The target was a STAS domain-containing protein from Micrococcales.

Target sequence: MGLIEQAEATGGIDVVSSGGRTCVRMWGEVDGGLRDQASASMALALATTDPVVVDATDVRFIDSSGLAFILQLHLAAAESGQAVTLRDPNRAVLELLEMIGMGEAIVLEHVAPADRPAAS

Starting binder sequence: PSFAERLRELIRRRGEQILAALDAGDYERAAEVVELYAGELEARGLAGPARFVRDVLGQLLDFNEFLRRRR

Computed backbone of the complex, before any changes:
Amino acid sequence: MGLIEQAEATGGIDVVSSGGRTCVRMWGEVDGGLRDQASASMALALATTDPVVVDATDVRFIDSSGLAFILQLHLAAAESGQAVTLRDPNRAVLELLEMIGMGEAIVLEHVAPADRPAAS
Amino acid sequence: PSFAERLRELIRRRGEQILAALDAGDYERAAEVVELYAGELEARGLAGPARFVRDVLGQLLDFNEFLRRRR
Repeated sequence: MGLIEQAEATGGIDVVSSGGRTCVRMWGEVDGGLRDQASASMALALATTDPVVVDATDVRFIDSSGLAFILQLHLAAAESGQAVTLRDPNRAVLELLEMIGMGEAIVLEHVAPADRPAAS
Repeated sequence: PSFAERLRELIRRRGEQILAALDAGDYERAAEVVELYAGELEARGLAGPARFVRDVLGQLLDFNEFLRRRR
């Protein structure tokens, strides 16, 4: 059982299922180099009927291939009747969606800013 | 209306048209609107944005054809 530590990837895509939801996590630099991970993640997410959350919390960089993956998953899940939300996109991700005219295409999941400091 | 306001409205309208075509399963129309939109960006000197638009939406449309062929 030799050492197989090849995972110094600059980014990644994977899937975690929990609580009746499928979370497609994206992190680091999300580009065309991740196409195998993206394909595997798509297949896993669509293998159930559970709602899908695309978690962009830790995305540092995204290019046209990464953005296309998010949209592809959105369309495929919609055809399967699965709800899709995009969690915690940073400004760069949102600005790219707006540049292609799709800034309102995907439902955003966010914790409503609790008015913790001023609320109450 | 300013140039910036007209450009923003164009972007919004084309995005809505593309999404509506995709929702209706009219992928030929979606591709048609993508090319119109990219051409409109190019006409305004926005070649970089036009290329980005074609790249993203082209991949999206190719994905849809891939799914159709797997039926």

However plausible, the structures and binding effects described here are predictions, not measurements.

## Variant 1

I11V+R12E+Q59R on the binder lowered predicted binding, so the starting design remained the incumbent, the best design so far. Binder Q59, in helix 3, had packed against target A68, while I11 and R12 in helix 1 had made little contact. The variant could not be placed reliably on the target, leaving the cause open.

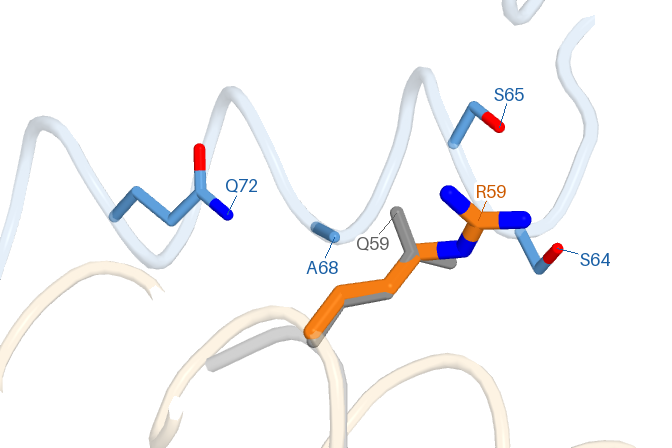
Binder Q59R, with the old side chain in gray, the new one in orange, and target S64, S65, A68 and Q72 in blue. The close-ups each come from a single predicted structure, whose polar contacts are dashed; the description keeps to bonds found in a majority of the models.

## Variant 2

L19P+F52L+F63D was evaluated for binding, and the prediction was unfavorable. Binder L19 had rested on target M102, F52 on a largely hydrophobic target patch (S64, L67, L96, M99, I100), and F63 on target M42 and Q72. No dependable complex emerged. Proline lacks a backbone NH and may have disrupted helix 1, though its effect was not isolated.

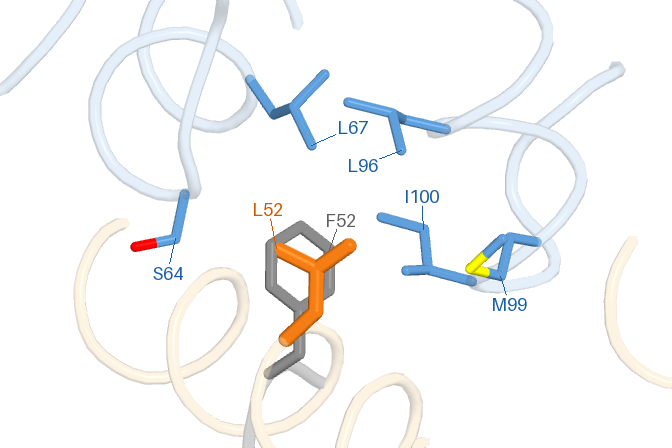
Binder F52L among target S64, L67, L96, M99 and I100.

## Variant 3

For I11L+D55I+F63L, binding was expected to be much weaker than the incumbent's. Binder D55, in helix 3, had hydrogen-bonded to target S64, which an isoleucine side chain cannot do. That loss may have mattered, but the binder also gave up its ring at position 63, and its placement was uncertain.

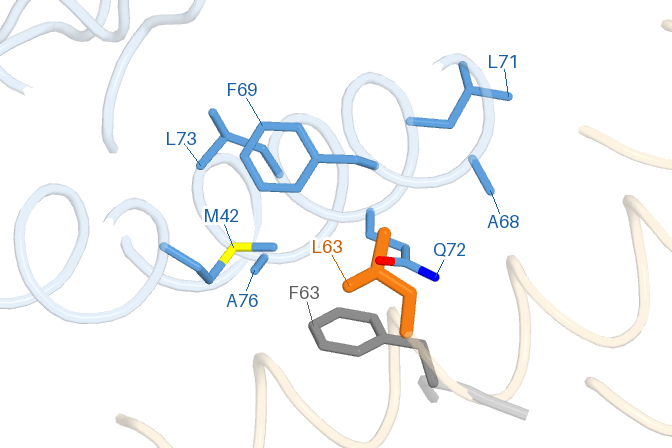
Binder F63L, overlaid on the earlier pose, near target M42, F69 and Q72.

## Variant 4

With L22M+D55R+Q59Y, modelled binding came out far weaker than for the incumbent. Binder L22, D55 and Q59 had met target L75, S64 and A68, respectively. Two bulkier side chains one turn apart could have crowded helix 3 against the target, but there was no trustworthy structure to check.

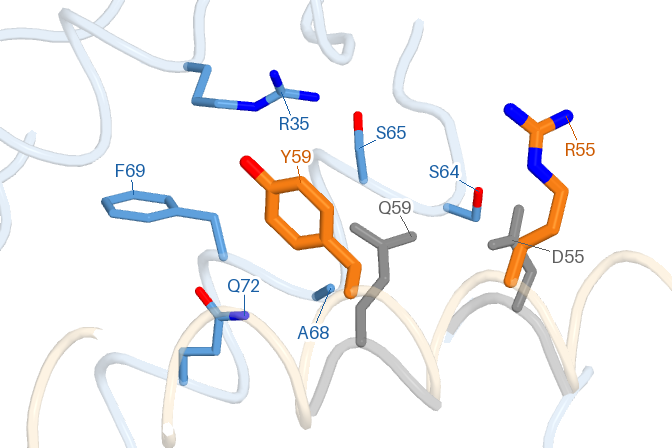
Binder Q59Y+D55R near target R35, S64, S65 and A68.

## Variant 5

G25H on the binder raised predicted binding, and this variant became the incumbent. The loop glycine had made no lasting contact, whereas histidine reached target E79 and formed a hydrogen bond. An imidazole NH suits a carboxylate, which plausibly explains the gain. It came even though binder D23 now sat near the like-charged target E79, and binder V56 and L60 lost their packing on target L67 and L75.

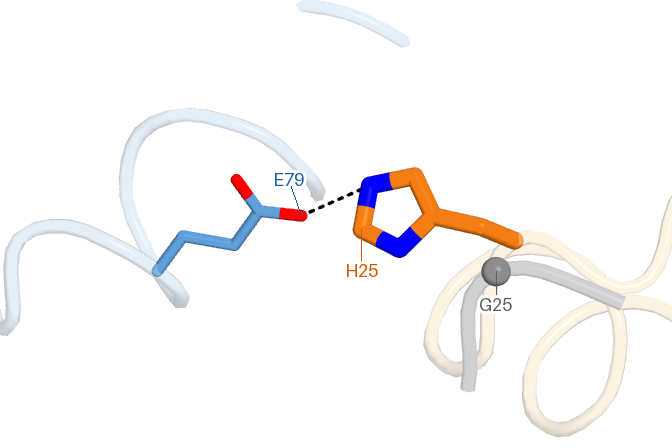
Binder G25H beside target E79, with the old binder overlaid on the new pose.

## Variant 6

P49E was evaluated, and the predicted effect was neutral, so proline stayed. Binder P49, in helix 3, had packed against target M99, while glutamate found no steady partner. Binder Y37 also lost its hydrogen bond to the target M99 backbone, and binder L19 picked up target A105. The lost contacts were apparently dispensable or compensated.

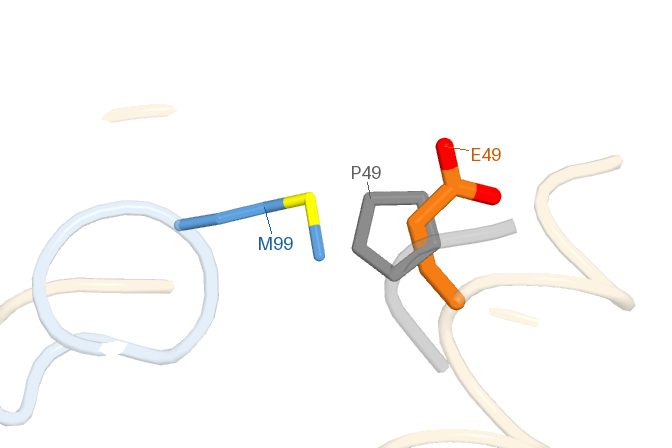
Binder P49E beside target M99.

## Variant 7

For I18S+F52L+Q59T, expected binding was weaker than the incumbent's. Binder I18 had packed on target M102, which the small, polar serine only grazed. Binder L52 kept just target M99 and I100 from the ring's broad footprint, and T59 met target A68 where glutamine had hydrogen-bonded to target S65. Any of these changes could have contributed.

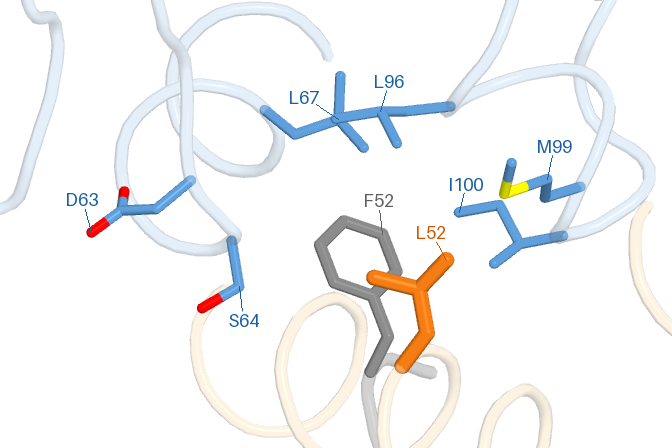
Binder F52L among target D63, S64, L67, L96, M99 and I100.

## Variant 8

With G15A, computed binding came out weaker than for the incumbent. Alanine in helix 1 packed against target G101 and M102, which glycine had only brushed. However, binder L22 lost its packing on target L75, as did binder P49 on target M99. The added methyl group may have acted as a wedge, making contact locally while loosening the fit elsewhere.

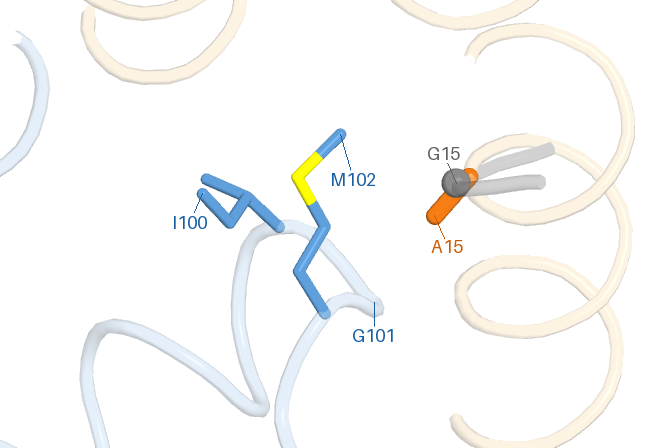
Binder G15A facing target I100, G101 and M102.

## Variant 9

L19A on the binder reduced predicted binding relative to the incumbent. Leucine had reached from helix 1 to target M102, and alanine scarcely touched it. Methionine's flexible, nonpolar side chain is a good partner for leucine, so lost hydrophobic packing is the likely explanation.

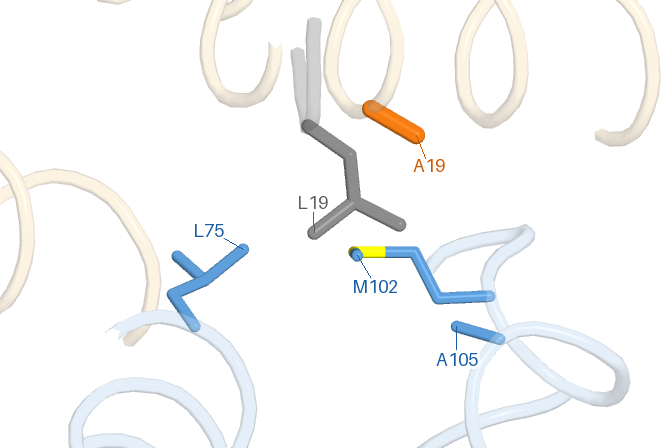
Binder L19A near target L75, M102 and A105.

## Variant 10

F63L was assessed alone, and the predicted effect on binding was unfavorable. From helix 4, the phenylalanine had covered target A38, S39, M42, F69 and Q72. Leucine retained only target F69 and Q72. The footprint shrank, although that alone does not establish why the variant ranked lower.

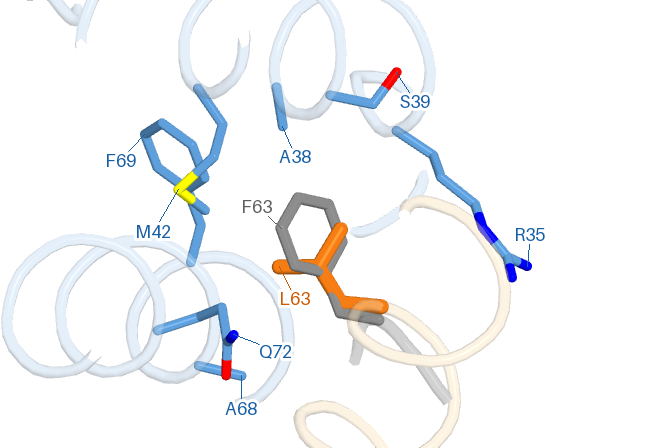
Binder F63L among target A38, S39, M42, F69 and Q72.

## Variant 11

For I11Q+R12Y+H25N, binding was expected to be on par with the incumbent's, and none of the substitutions was kept. Binder position 11 stayed peripheral, Y12 gave up arginine's salt bridge to target E104, and N25 lost the hydrogen bond to target E79. Renewed packing of binder V56 and L60 on target L67 and L75 may have offset these losses, along with less repulsion between binder D23 and target E79.

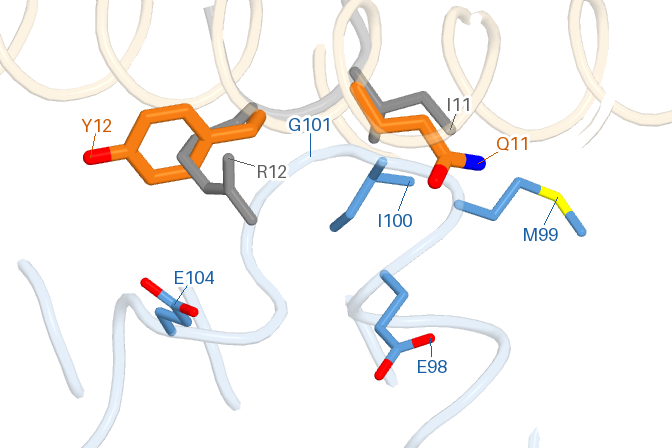
Binder I11Q+R12Y near target E98, M99, G101 and E104.

## Variant 12

With F63S, modelled binding came out about equal to that of the incumbent, which was retained. Serine shed the ring's packing and only skimmed target Q72. Since it removed more contact than leucine had yet fared better, lost packing cannot by itself explain the results at this position.

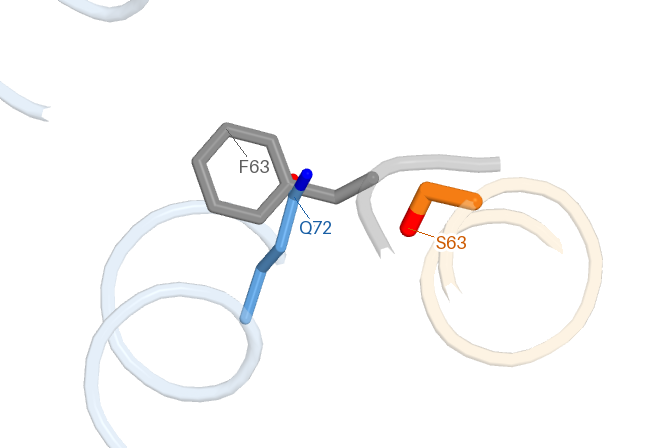
Binder F63S beside target Q72, with the old binder overlaid on the new pose.

## Variant 13

D55Y on the binder sharply lowered predicted binding. In the incumbent, D55 touched target S64 only lightly, and the variant had no reliable pose, so contacts do not account for the size of the drop. Variants carrying isoleucine or arginine here had also fallen far, suggesting a need for aspartate's compact shape or negative charge.

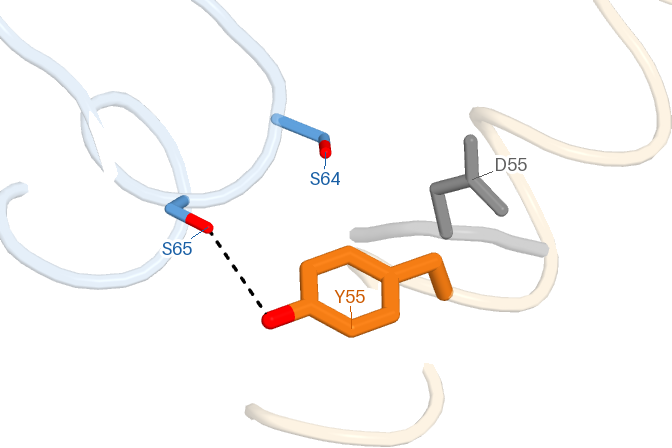
Binder D55Y beside target S64 and S65.

## Variant 14

I18L+Y37F+F52L was evaluated, and the prediction was strongly favorable, making it the new incumbent. Binder L18 still packed on target M102. In helix 2, F37 kept target I100 but lacked the hydroxyl that had bonded to the target M99 backbone. Binder L52 held target S64, L96, M99 and I100, while binder V56 took over target L67.

These modest contact changes do not readily explain so large a gain. F52L had also appeared in two lower-ranked variants, a reminder that a combination's outcome cannot be assigned to each member.

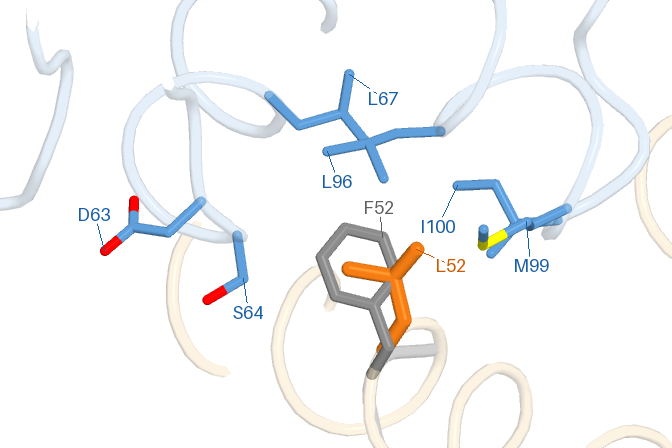
Binder F52L facing target S64, L67, L96, M99 and I100.

## Variant 15

For F37Y+Q59L+N64L, binding was expected to be weaker than the incumbent's. Binder Y37 regained its backbone hydrogen bond, but the leucines removed the bonds from binder Q59 to target S65 and from binder N64 to target Q72. The binder shifted, and its L52 slid off target L96 and M99. This polar stretch of the target may prefer amide partners to hydrocarbons.

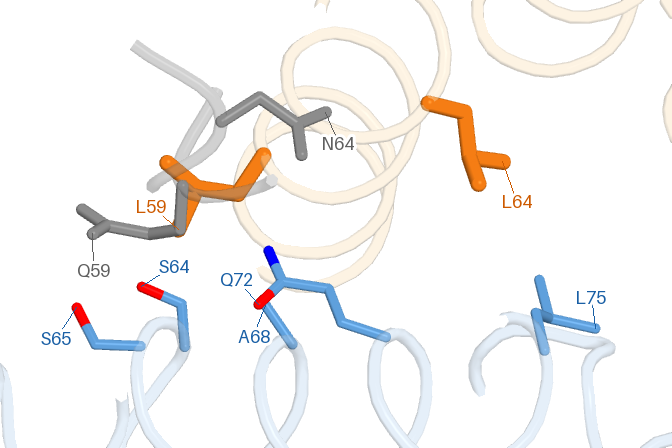
Binder Q59L+N64L near target S65, A68, Q72 and L75.

## Variant 16

With L60Q+F63L+F66D, computed binding came out much weaker than for the incumbent. Binder L60, in a loop, had lightly touched target A68, L71 and Q72, while F66 in helix 4 had lain against target R35 and S39, next to the patch under binder F63. Removing both rings while adding polarity may have stripped too much nonpolar surface, though no credible complex was obtained.

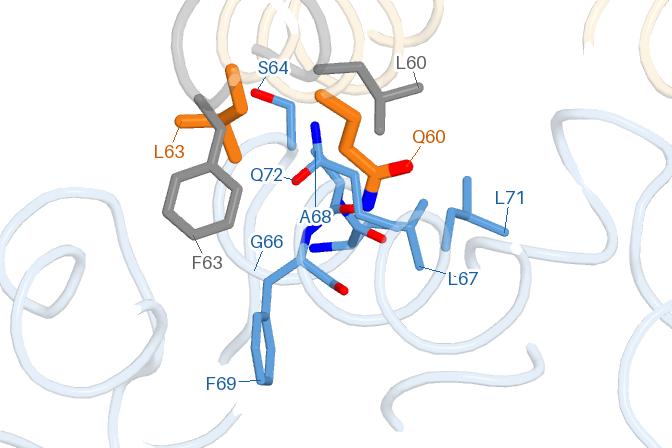
Binder F63L+L60Q, overlaid on the earlier pose, near target A68, F69, L71 and Q72.

## Variant 17

V53Y+F63A+F66E on the binder brought predicted binding far below the incumbent's. Again both helix 4 rings were removed, and the placement was unreliable. Binder V53 had also packed on target I100, where tyrosine may have been too large. The two explanations could not be separated.

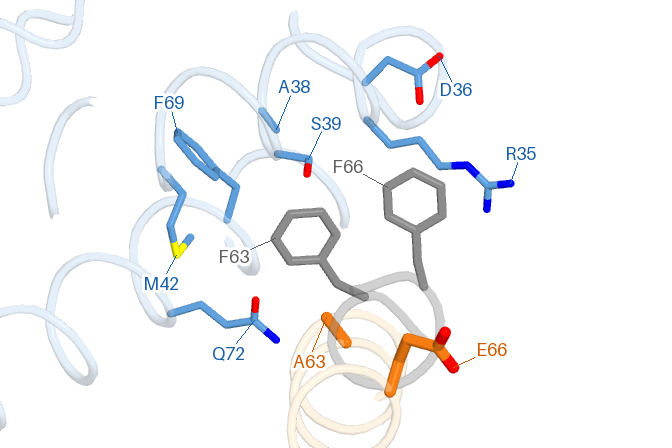
Binder F63A+F66E, overlaid on the earlier pose, near target R35, S39, M42 and F69.

## Variant 18

D23E+L57Y+L61P was evaluated, and the prediction was favorable, so all three substitutions were kept. Binder L57 and L61 had lacked steady target contacts in the incumbent. Y57 now packed on target L71 and I100 and hydrogen-bonded to the latter's backbone, a dual role well suited to a ring with a hydroxyl tip. Binder P61 met target Q72 from the start of helix 4, where proline is usually tolerated, while binder E23 remained peripheral.

Elsewhere, binder R12 regained its salt bridge to target E104, although binder L18 and L52 lost some packing. Tyrosine is a plausible source of the gain, but it was not tested alone.

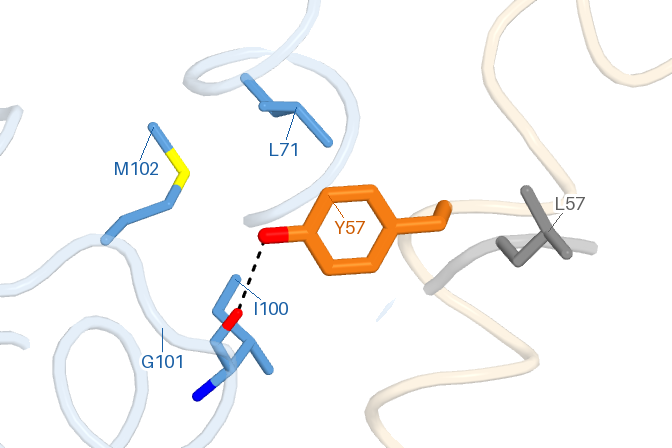
Binder L57Y among target L71, I100, G101 and M102.

## What the predictions favor

Variant 18 was the best design overall, with predicted binding far stronger than at the start. It carried I18L+D23E+G25H+Y37F+F52L+L57Y+L61P.

Final binder sequence: PSFAERLRELIRRRGEQLLAALEAHDYERAAEVVELFAGELEARGLAGPARLVRDVYGQLPDFNEFLRRRR

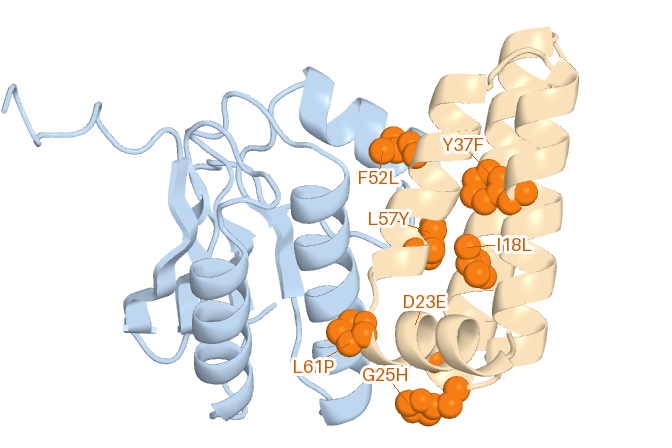
The final complex, with the target in pale blue, the binder in pale orange and the side chains that differ from the start as orange spheres.

The predictions favor a hydrophobic binder face over target L67, L71, M99 and I100, with aliphatic side chains at binder positions 52, 53 and 56 and aromatic ones at 37 and 57. Binder leucines at 22 and 60 extend this face to target L75, and leucine is preferred to alanine at 19. Around it, they favor polar partners: binder H25 for target E79, and binder Q59 for target S64 and S65. The salt bridge from binder R12 to target E104 appears replaceable.

On the binder, the predictions argue against enlarging G15 or placing a bulky residue at D55. Less directly, since these substitutions came only in combinations, they also disfavor proline at 19, tyrosine at 53, replacing Q59, and removing both F63 and F66.